# Substitutions at the interface of a minibinder with UBC9

The target is the SUMO-conjugating enzyme UBC9: MSGIALSRLAQERKAWRKDHPFGFVAVPTKNPDGTMNLMNWECAIPGKKGTPWEGGLFKLRMLFKDDYPSSPPKCKFEPPLFHPNVYPSGTVCLSILEEDKDWRPAITIKQILLGIQELLNEPNIQDPAQAEAYTIYCRGQSQASASCPALCSVSLGACVDGRR

The starting binder is a helical protein of 87 residues: MERAYQIIRERGRPGSEEVIEKLKAAAKELSEENREKLVLYVELLGEEKFGEFIDFLLSMRSTENIVTFILLELRLFSDEDKKDDLQ

Structure prediction before any mutation:
């Protein structure tokens, strides 16, 4: 594998182990031979405190390419999350995860996970990735005051977490 | 796991008994090895992180999510990973 990508990911793992936002988890997987796979991370994002997502824990996988950090990781919710900016496959649609948009090599795993947490409660209606969730969010936004987008997020959060 | 519950009671934060009940439910799904690691994890939390741990568990709505968090967090806390951190 690429020495630059592995070196950067080893540094990010070391930093994460020393200090990370509580409730967030980011752990490299193991290869079949038992060695650490720094190119594939199991992550979990807690719902942001004070939002309808609070109380949930949302598992996702980060998949890095050999040219990382020149390219962003692919981030997939597993299972796929019902959200306007999450493709049916589970892949997250977010500008900092797009090489030709806002990705920058200095962006860290911590910043990515925090950005995805914010996205849960603040969908980007300009970049719909899933038609059904987008329709529900926009319908709720239309019914609620335009100045109260938190009500739309309540509908989405309750739907996803309330399955149990 | 009784040691972890004792620590939580002794630190006396609001909601401690609710957190203990949630941990009892989660512990049923943990291996003996992971229960032992969880006790050590709780023992080593500083006061700030302990408060965050309690608040996080109070907010959790499902035992499955608590178990998921514990299992993943304990992988960061493994003996092999601790050795790397000490270097």
């Amino acid at each position: 594998m690429s020495g630059i990508a592995l070196s950067r990911l080893a540094q990010e793992r070391k930093a994460w182990r020393k200090d990370h936002p509580f409730g967030f988890v980011a752990v490299p997987t193991k290869n079949p031979d038992g060695t650490m796979n720094l190119m594939n991370w199991e992550c979990a994002i807690p719902g942001k405190k004070g939002t309808p997502w609070e109380g949930g824990l949302f598992k996702l996988r980060m998949l890095f390419k050999d040219d990382y950090p020149s390219s962003p990781p692919k981030c997939k919710f597993e299972p796929p999350l019902f959200h306007p900016n999450v493709y049916p496959s589970g892949t997250v649609c977010l500008s900092i995860l797009e090489e030709d948009k806002d990705w920058r090599p200095a962006i860290t795993i911590k910043q990515i996970l925090l950005g995805i947490q914010e996205l849960l409660n603040e969908p980007n209606i300009q970049d719909p990735a899933q038609a059904e969730a987008y329709t529900i969010y926009c319908r709720g936004q239309s019914q609620a005051s335009a100045s109260c987008p938190a009500l739309c997020s309540v509908s989405l959060g309750a739907c996803v977490d309330g399955r149990r | 796991m009784e040691r972890a519950y004792q620590i939580i009671r002794e630190r006396g934060r609001p909601g401690s008994e609710e957190v203990i009940e949630k941990l009892k439910a989660a512990a049923k799904e943990l291996s003996e090895e992971n229960r032992e690691k969880l006790v050590l994890y709780v023992e080593l939390l500083g006061e700030e992180k302990f408060g965050e741990f309690i608040d996080f568990l109070l907010s959790m709505r499902s035992t499955e999510n608590i178990v998921t968090f514990i299992l993943l967090e304990l992988r960061l806390f493994s003996d092999e990973d601790k050795k790397d951190d000490l270097q």

The site centres on a target loop carrying Phe22 and Gly23 and the adjoining strand residues Val25, Val27 and Leu57, which binder helices 4 and 5 cover. The turn between these helices meets target Glu54 and Gly55, while the binder's acidic C-terminal segment faces Arg13 and Arg17 on a target helix.

All structures and changes in binding come from computational assessment of predicted interfaces, not from measurement. Each variant is compared with the parent, meaning the best design at that point.

## The C-terminal segment and the Phe22 patch

Asp84Glu lengthens an acidic side chain in binder helix 6 that only grazes target Arg13. With this substitution, the binder is predicted to hold the target about as firmly as the parent does. Glu84 remains at the fringe of Arg13, so the added reach seems to offer little. A salt bridge between binder Glu64 and target Arg164 is lost without evident cost, and Asp84 stays.

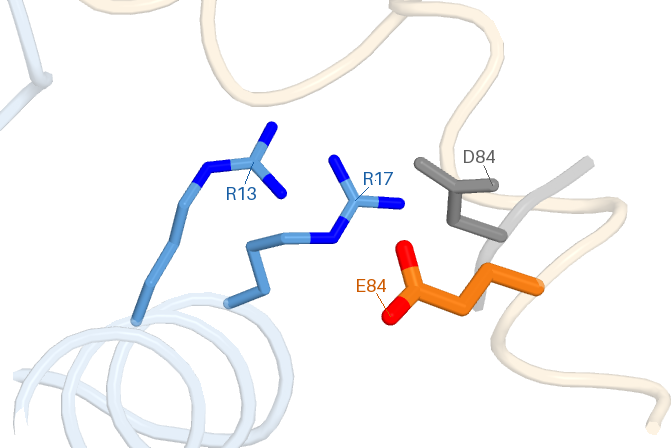
Asp84Glu is shown near target Arg13 and Arg17, with the old side chain in gray, the new one in orange and target residues in blue. Only one of the repeated predictions is pictured each time, with dashes for its possible hydrogen bonds; the text counts only contacts that most of the models share.

Glu80Gly removes the side chain from a binder loop residue that has no consistent contact with the target. In the model, this appears to leave the binder no better or worse at binding. Gly80 brushes target Arg13 and Arg17, while salt bridges from binder Glu64 to target Arg164 and from binder Asp81 to target Arg13 disappear. Any benefit of a more flexible loop may be offset by these losses, and the parent is unchanged.

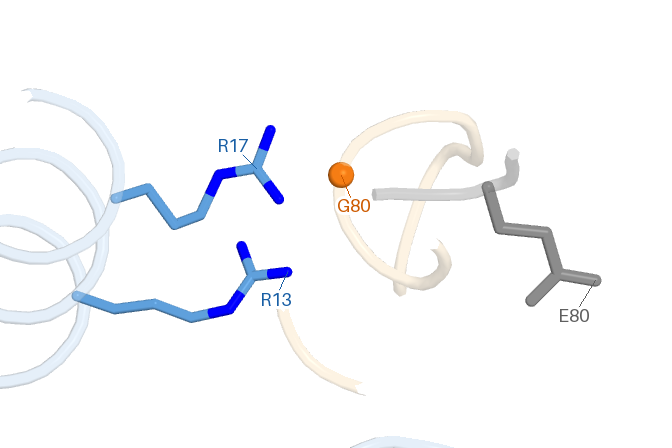
Glu80Gly is shown beside target Arg13 and Arg17, with the old binder superposed on the new pose.

Tyr41Met replaces an aromatic residue in binder helix 3 that lies at the edge of target Phe22. Following the substitution, the target is expected to be bound less well than by the parent. Met41 makes no lasting contact with the target. So marginal a contact hardly explains the loss alone, and the ring may also support the binder's own helical packing. Tyr41 is retained.

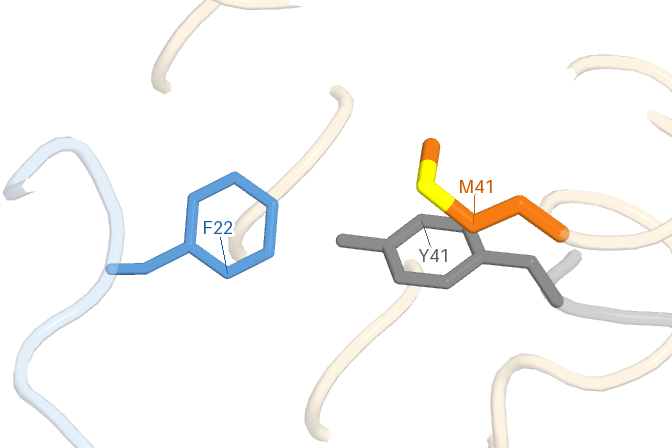
Tyr41Met is shown with target Phe22.

Asp85Tyr places an aromatic ring in binder helix 6, where the aspartate rests against target Arg17 and forms a salt bridge with it. With this substitution, predicted binding improves. Tyr85 gives up the salt bridge but lies against both Arg17 and target His20. A broad ring can associate with the flat guanidinium and imidazole groups, which plausibly outweighs an exposed charge pair. This variant becomes the parent.

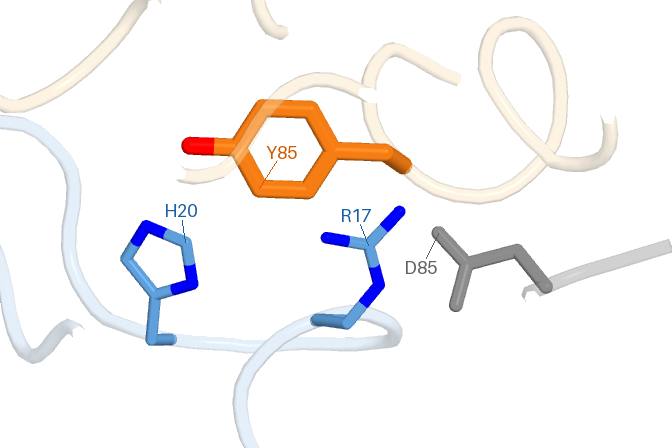
Asp85Tyr is shown with target Arg17 and His20, the old binder overlaid on the new pose.

Phe69Leu puts a smaller, aliphatic side chain in binder helix 5, where the phenylalanine covers target Phe22, Gly23 and Val25. The modelled binder then holds the target far less firmly. No reliable arrangement of the complex emerges, so the leucine's contacts cannot be assigned. Because Gly23 has no side chain, a flat ring can approach its backbone closely, and leucine probably cannot fill the same space. The parent keeps Phe69.

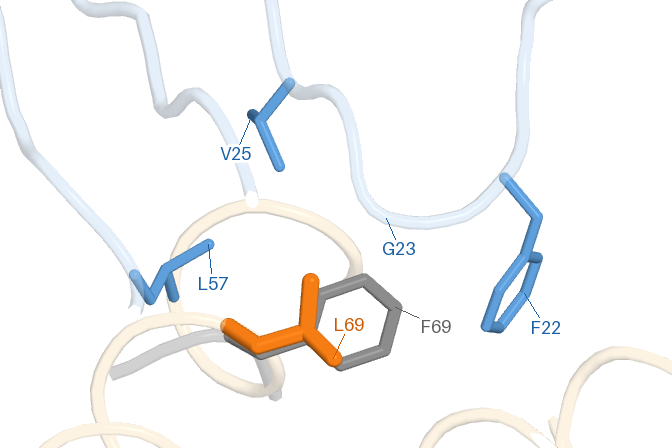
Phe69Leu is shown with target Phe22, Gly23, Val25 and Leu57.

Glu80Gly is now made in the parent carrying Tyr85, where the loop glutamate again has no stable target partner. In the model, the substitution appears to leave the binder better at binding the target. Gly80 itself only skims target Arg13 and Arg17, but neighbouring binder Asp79 gains a backbone hydrogen bond to Arg13. Salt bridges from binder Arg61 to target Asp161 and from binder Asp81 to target Arg17 are lost. Glycine may let the loop settle against the target helix in a way that pays off only with Tyr85 present, since the same substitution is neutral alongside Asp85. Gly80 is carried forward.

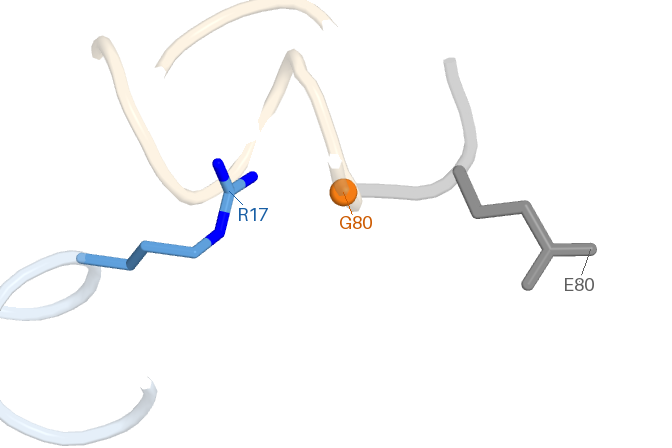
Glu80Gly is shown near target Arg17, with the old binder superposed on the new pose.

Phe69Arg introduces a long, charged side chain in place of the binder ring that lies over target Phe22, Gly23 and Val25. Following this substitution, the target is predicted to be bound much more poorly than by the parent. The binder's placement is too uncertain for contacts to be described. Arginine probably forfeits the fit of the ring and also brings a charge to a largely nonpolar surface. It is not adopted.

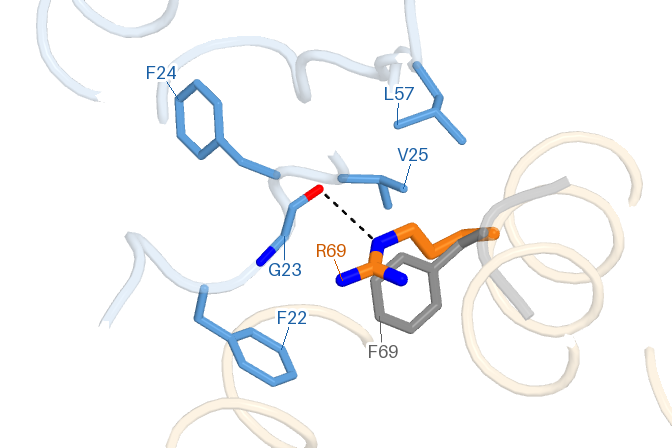
Phe69Arg is shown with target Phe22, Gly23, Phe24, Val25 and Leu57.

## Helix 4 and the following loop

Arg61His alters a binder loop residue that sits against target Gly55 and shares a backbone-to-backbone hydrogen bond with it. With histidine here, computed binding holds steady. His61 preserves both interactions and also meets target Arg164. Farther away, binder Lys49 gains a salt bridge to target Asp19, binder Phe77 and Leu86 gain backbone hydrogen bonds to target Arg17, and binder Tyr85 loses its packing against target His20. The tolerance is consistent with a main-chain bond that either residue can supply. Arg61 stays.

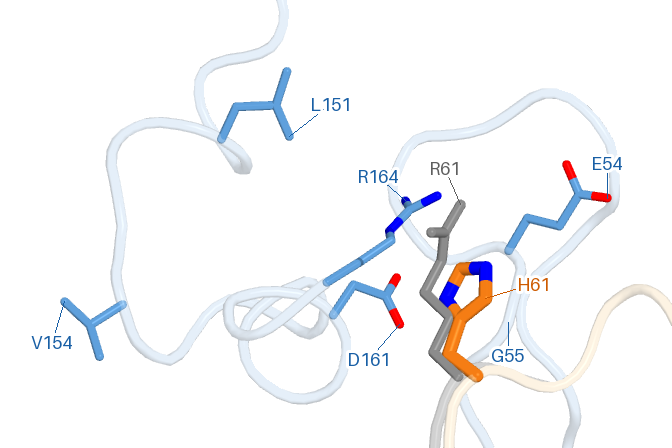
Arg61His is shown among target residues including Glu54, Gly55, Asp161 and Arg164.

Glu52Val exchanges a glutamate in binder helix 4, which leans on target Phe22, for a short, branched hydrophobic residue. The binder is predicted to hold the target about as firmly as before. Val52 still meets Phe22, and binder Met60 shifts its contact from target Gly55 to Leu57. The contact with Phe22 seems to need only some aliphatic surface, which glutamate already provides, and the parent stands.

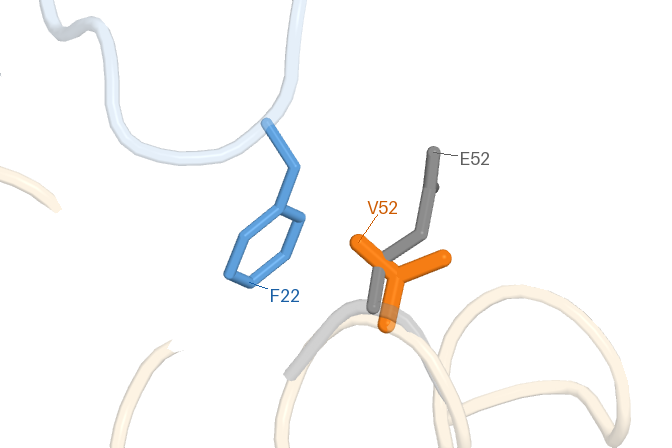
Glu52Val is shown with target Phe22.

Met60Leu puts a branched side chain at a binder loop position that rests on target Gly55. In the model, this appears to make binding neither better nor worse. Leu60 has only glancing contact with target Gly55, Gly56 and Leu57, and binder Leu76 no longer packs against target Arg17. The methionine's closer contact apparently contributes little, and the parent remains as it is.

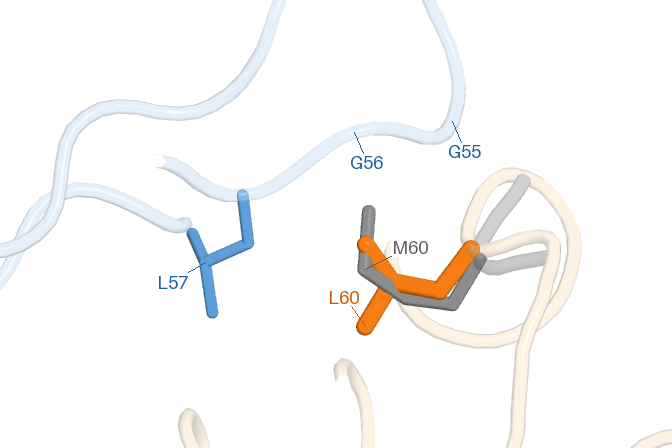
Met60Leu is shown with target Gly55, Gly56 and Leu57.

## The end of helix 5 and the rim of the site

Leu76Ala shortens a residue at the end of binder helix 5 that contacts target Trp16, Arg17 and Val27 and makes a backbone hydrogen bond to Arg17. Following the substitution, the target is expected to be bound far better than by the parent. Ala76 keeps the hydrogen bond and the Val27 contact. Binder Asp79 now lies against Val27 and forms a salt bridge with target Lys30, while binder Arg75 loses its contact with Val27. Leucine may be too bulky here, whereas alanine suits the helix and appears to let the following loop approach the target strand. The variant becomes the parent.

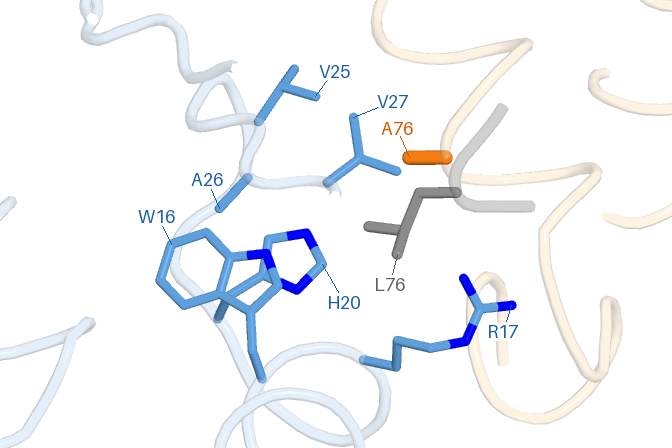
Leu76Ala is shown with target Trp16, Arg17, His20, Val25, Ala26 and Val27.

Glu52Leu replaces the binder glutamate that touches target Phe22 with a hydrophobic residue of similar size. With leucine, the modelled binder holds the target about as firmly as the parent. Leu52 maintains the Phe22 contact, and the other contacts are unchanged. As with valine, extra hydrophobicity brings no evident gain, perhaps because the position remains partly exposed. Glu52 is retained.

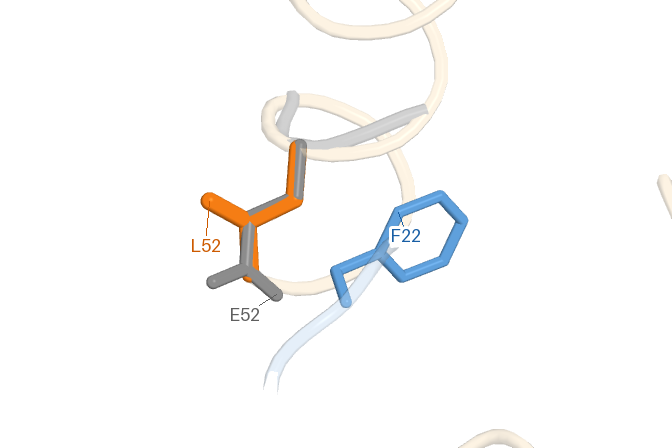
Glu52Leu is shown with target Phe22.

Tyr85Leu substitutes an aliphatic side chain for the binder ring that spans target Arg17 and His20. In the model, this appears to leave the binder worse at binding the target. Leu85 scarcely reaches either residue, and binder Asp79 loses its contact with target Val27. Since both aspartate and leucine fare less well than tyrosine, the position probably rewards the reach and flat face of the ring more than charge or hydrophobicity alone. Tyr85 stays.

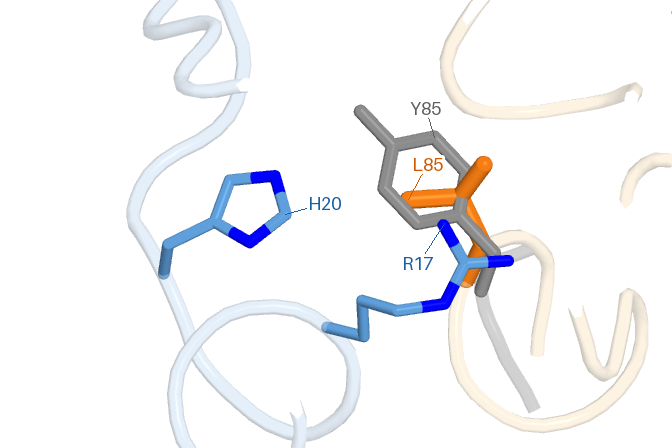
Tyr85Leu is shown with target Arg17 and His20.

Asp84Ser removes a charge from binder helix 6, where the aspartate in this parent lightly touches target Arg17 and Lys18. After the substitution, the target is predicted to be bound about as well as by the parent. Ser84 keeps only a faint contact with Arg17. Together with the glutamate variant, this suggests that neither length nor charge matters much here, despite the basic residues nearby. Serine is not carried forward.

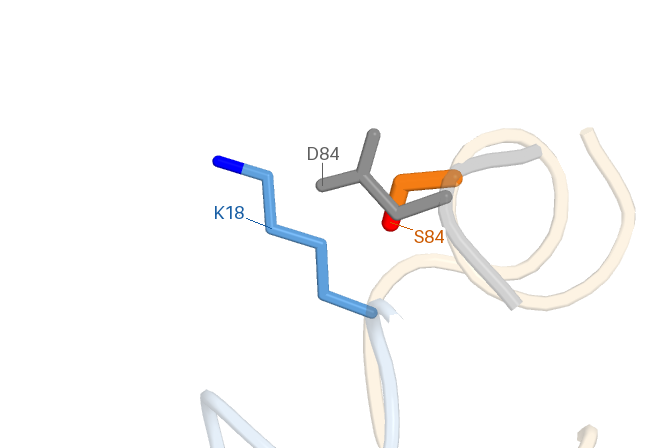
Asp84Ser is shown near target Lys18.

## Helix 5 and the preceding loop

Leu74Val shortens a residue of binder helix 5 that has no persistent contact with the target. With valine, predicted binding is essentially unchanged. Val74 likewise stays clear of the target. Binder Phe77 gains a backbone hydrogen bond to target Arg17, while binder Asp79 loses its salt bridge to target Arg13 and its contact with Val27. These indirect shifts may roughly cancel, and the parent keeps Leu74.

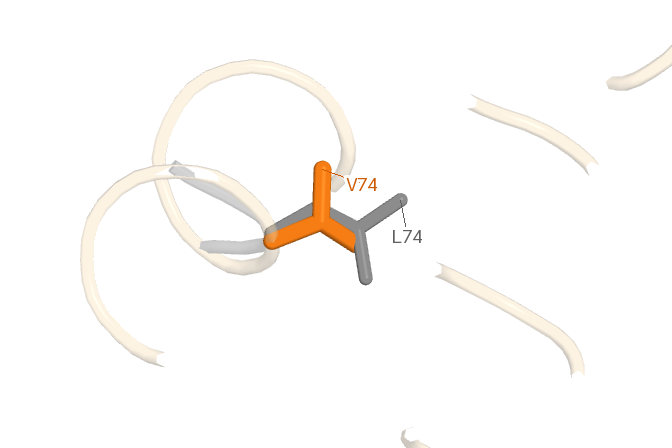
Leu74Val is shown with no target residue near enough to be drawn.

Met60Leu is made in the parent carrying Ala76, in which the binder methionine still lies against target Gly55. The binder is expected to hold the target about as firmly as that parent does. Leu60 again only brushes target Gly55, Gly56 and Leu57, and this time binder Ser59 loses contact with target Glu54. Agreement between the two backgrounds suggests that this edge tolerates looser packing. Met60 remains.

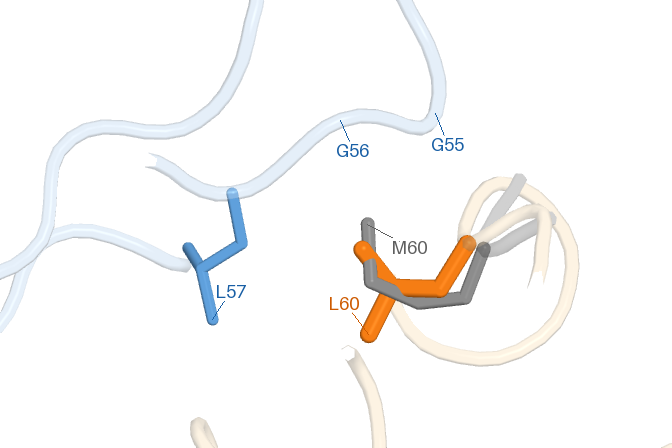
Met60Leu is shown beside target Gly55, Gly56 and Leu57.

Phe69Leu is also made in the Ala76 parent, where the binder ring still covers target Phe22, Gly23 and Val25. In the model, it appears to leave the binder far worse at binding the target. Leu69 contacts target Leu57 instead of those residues. Binder Ser59 and Met60 lose their contacts with target Glu54 and Gly55, respectively, and the backbone hydrogen bond between binder Arg61 and Gly55 disappears. The ring thus seems both to fill its own site and to help seat the neighbouring loop. The substitution is not kept.

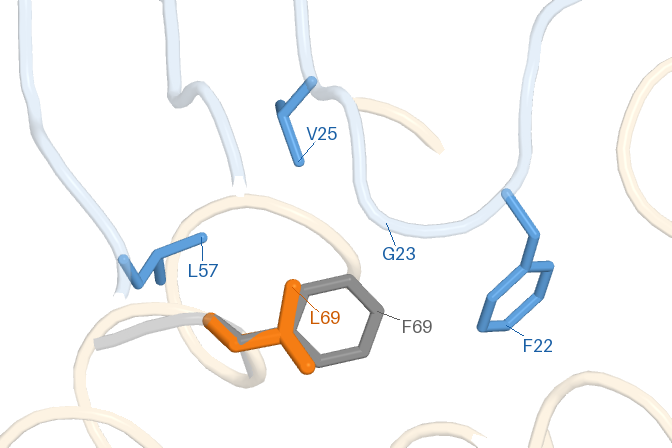
Phe69Leu is shown among target Phe22, Gly23, Val25 and Leu57.

## The interface as a whole

The best design of the series carries Leu76Ala, Glu80Gly and Asp85Tyr. It is predicted to bind far better than the starting binder, and its interface is modelled with confidence.

Its sequence is: MERAYQIIRERGRPGSEEVIEKLKAAAKELSEENREKLVLYVELLGEEKFGEFIDFLLSMRSTENIVTFILLELRAFSDGDKKDYLQ

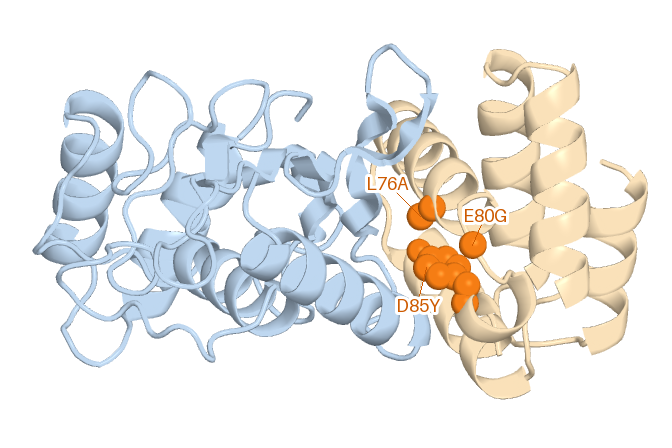
The whole final complex is shown with the target in pale blue, the binder in pale orange and the side chains that differ from the start as orange spheres.

The predictions favor a binder built around phenylalanine at position 69, set against target Phe22, Gly23 and Val25. Binder Phe53, Phe56, Thr68 and Leu72 extend this packing, although their individual contributions are untested. Near the target's basic helix, the preferred combination is a small side chain at binder position 76 against target Val27, tyrosine at 85 across target Arg17 and His20, and, with that tyrosine present, glycine at 80. In this arrangement binder Asp79 forms salt bridges with target Arg13 and Lys30.

Binder positions 52, 60, 61, 74 and 84 accept the replacements examined with little predicted effect, and several peripheral salt bridges appear dispensable. The predictions argue against leucine or arginine at 69, the bulk of leucine at 76, aspartate or leucine at 85, and methionine in place of Tyr41. Overall, they favor aromatic rings against the target's Phe22 loop and its Arg17 and His20 side chains, with a compact helix end and a flexible loop between them.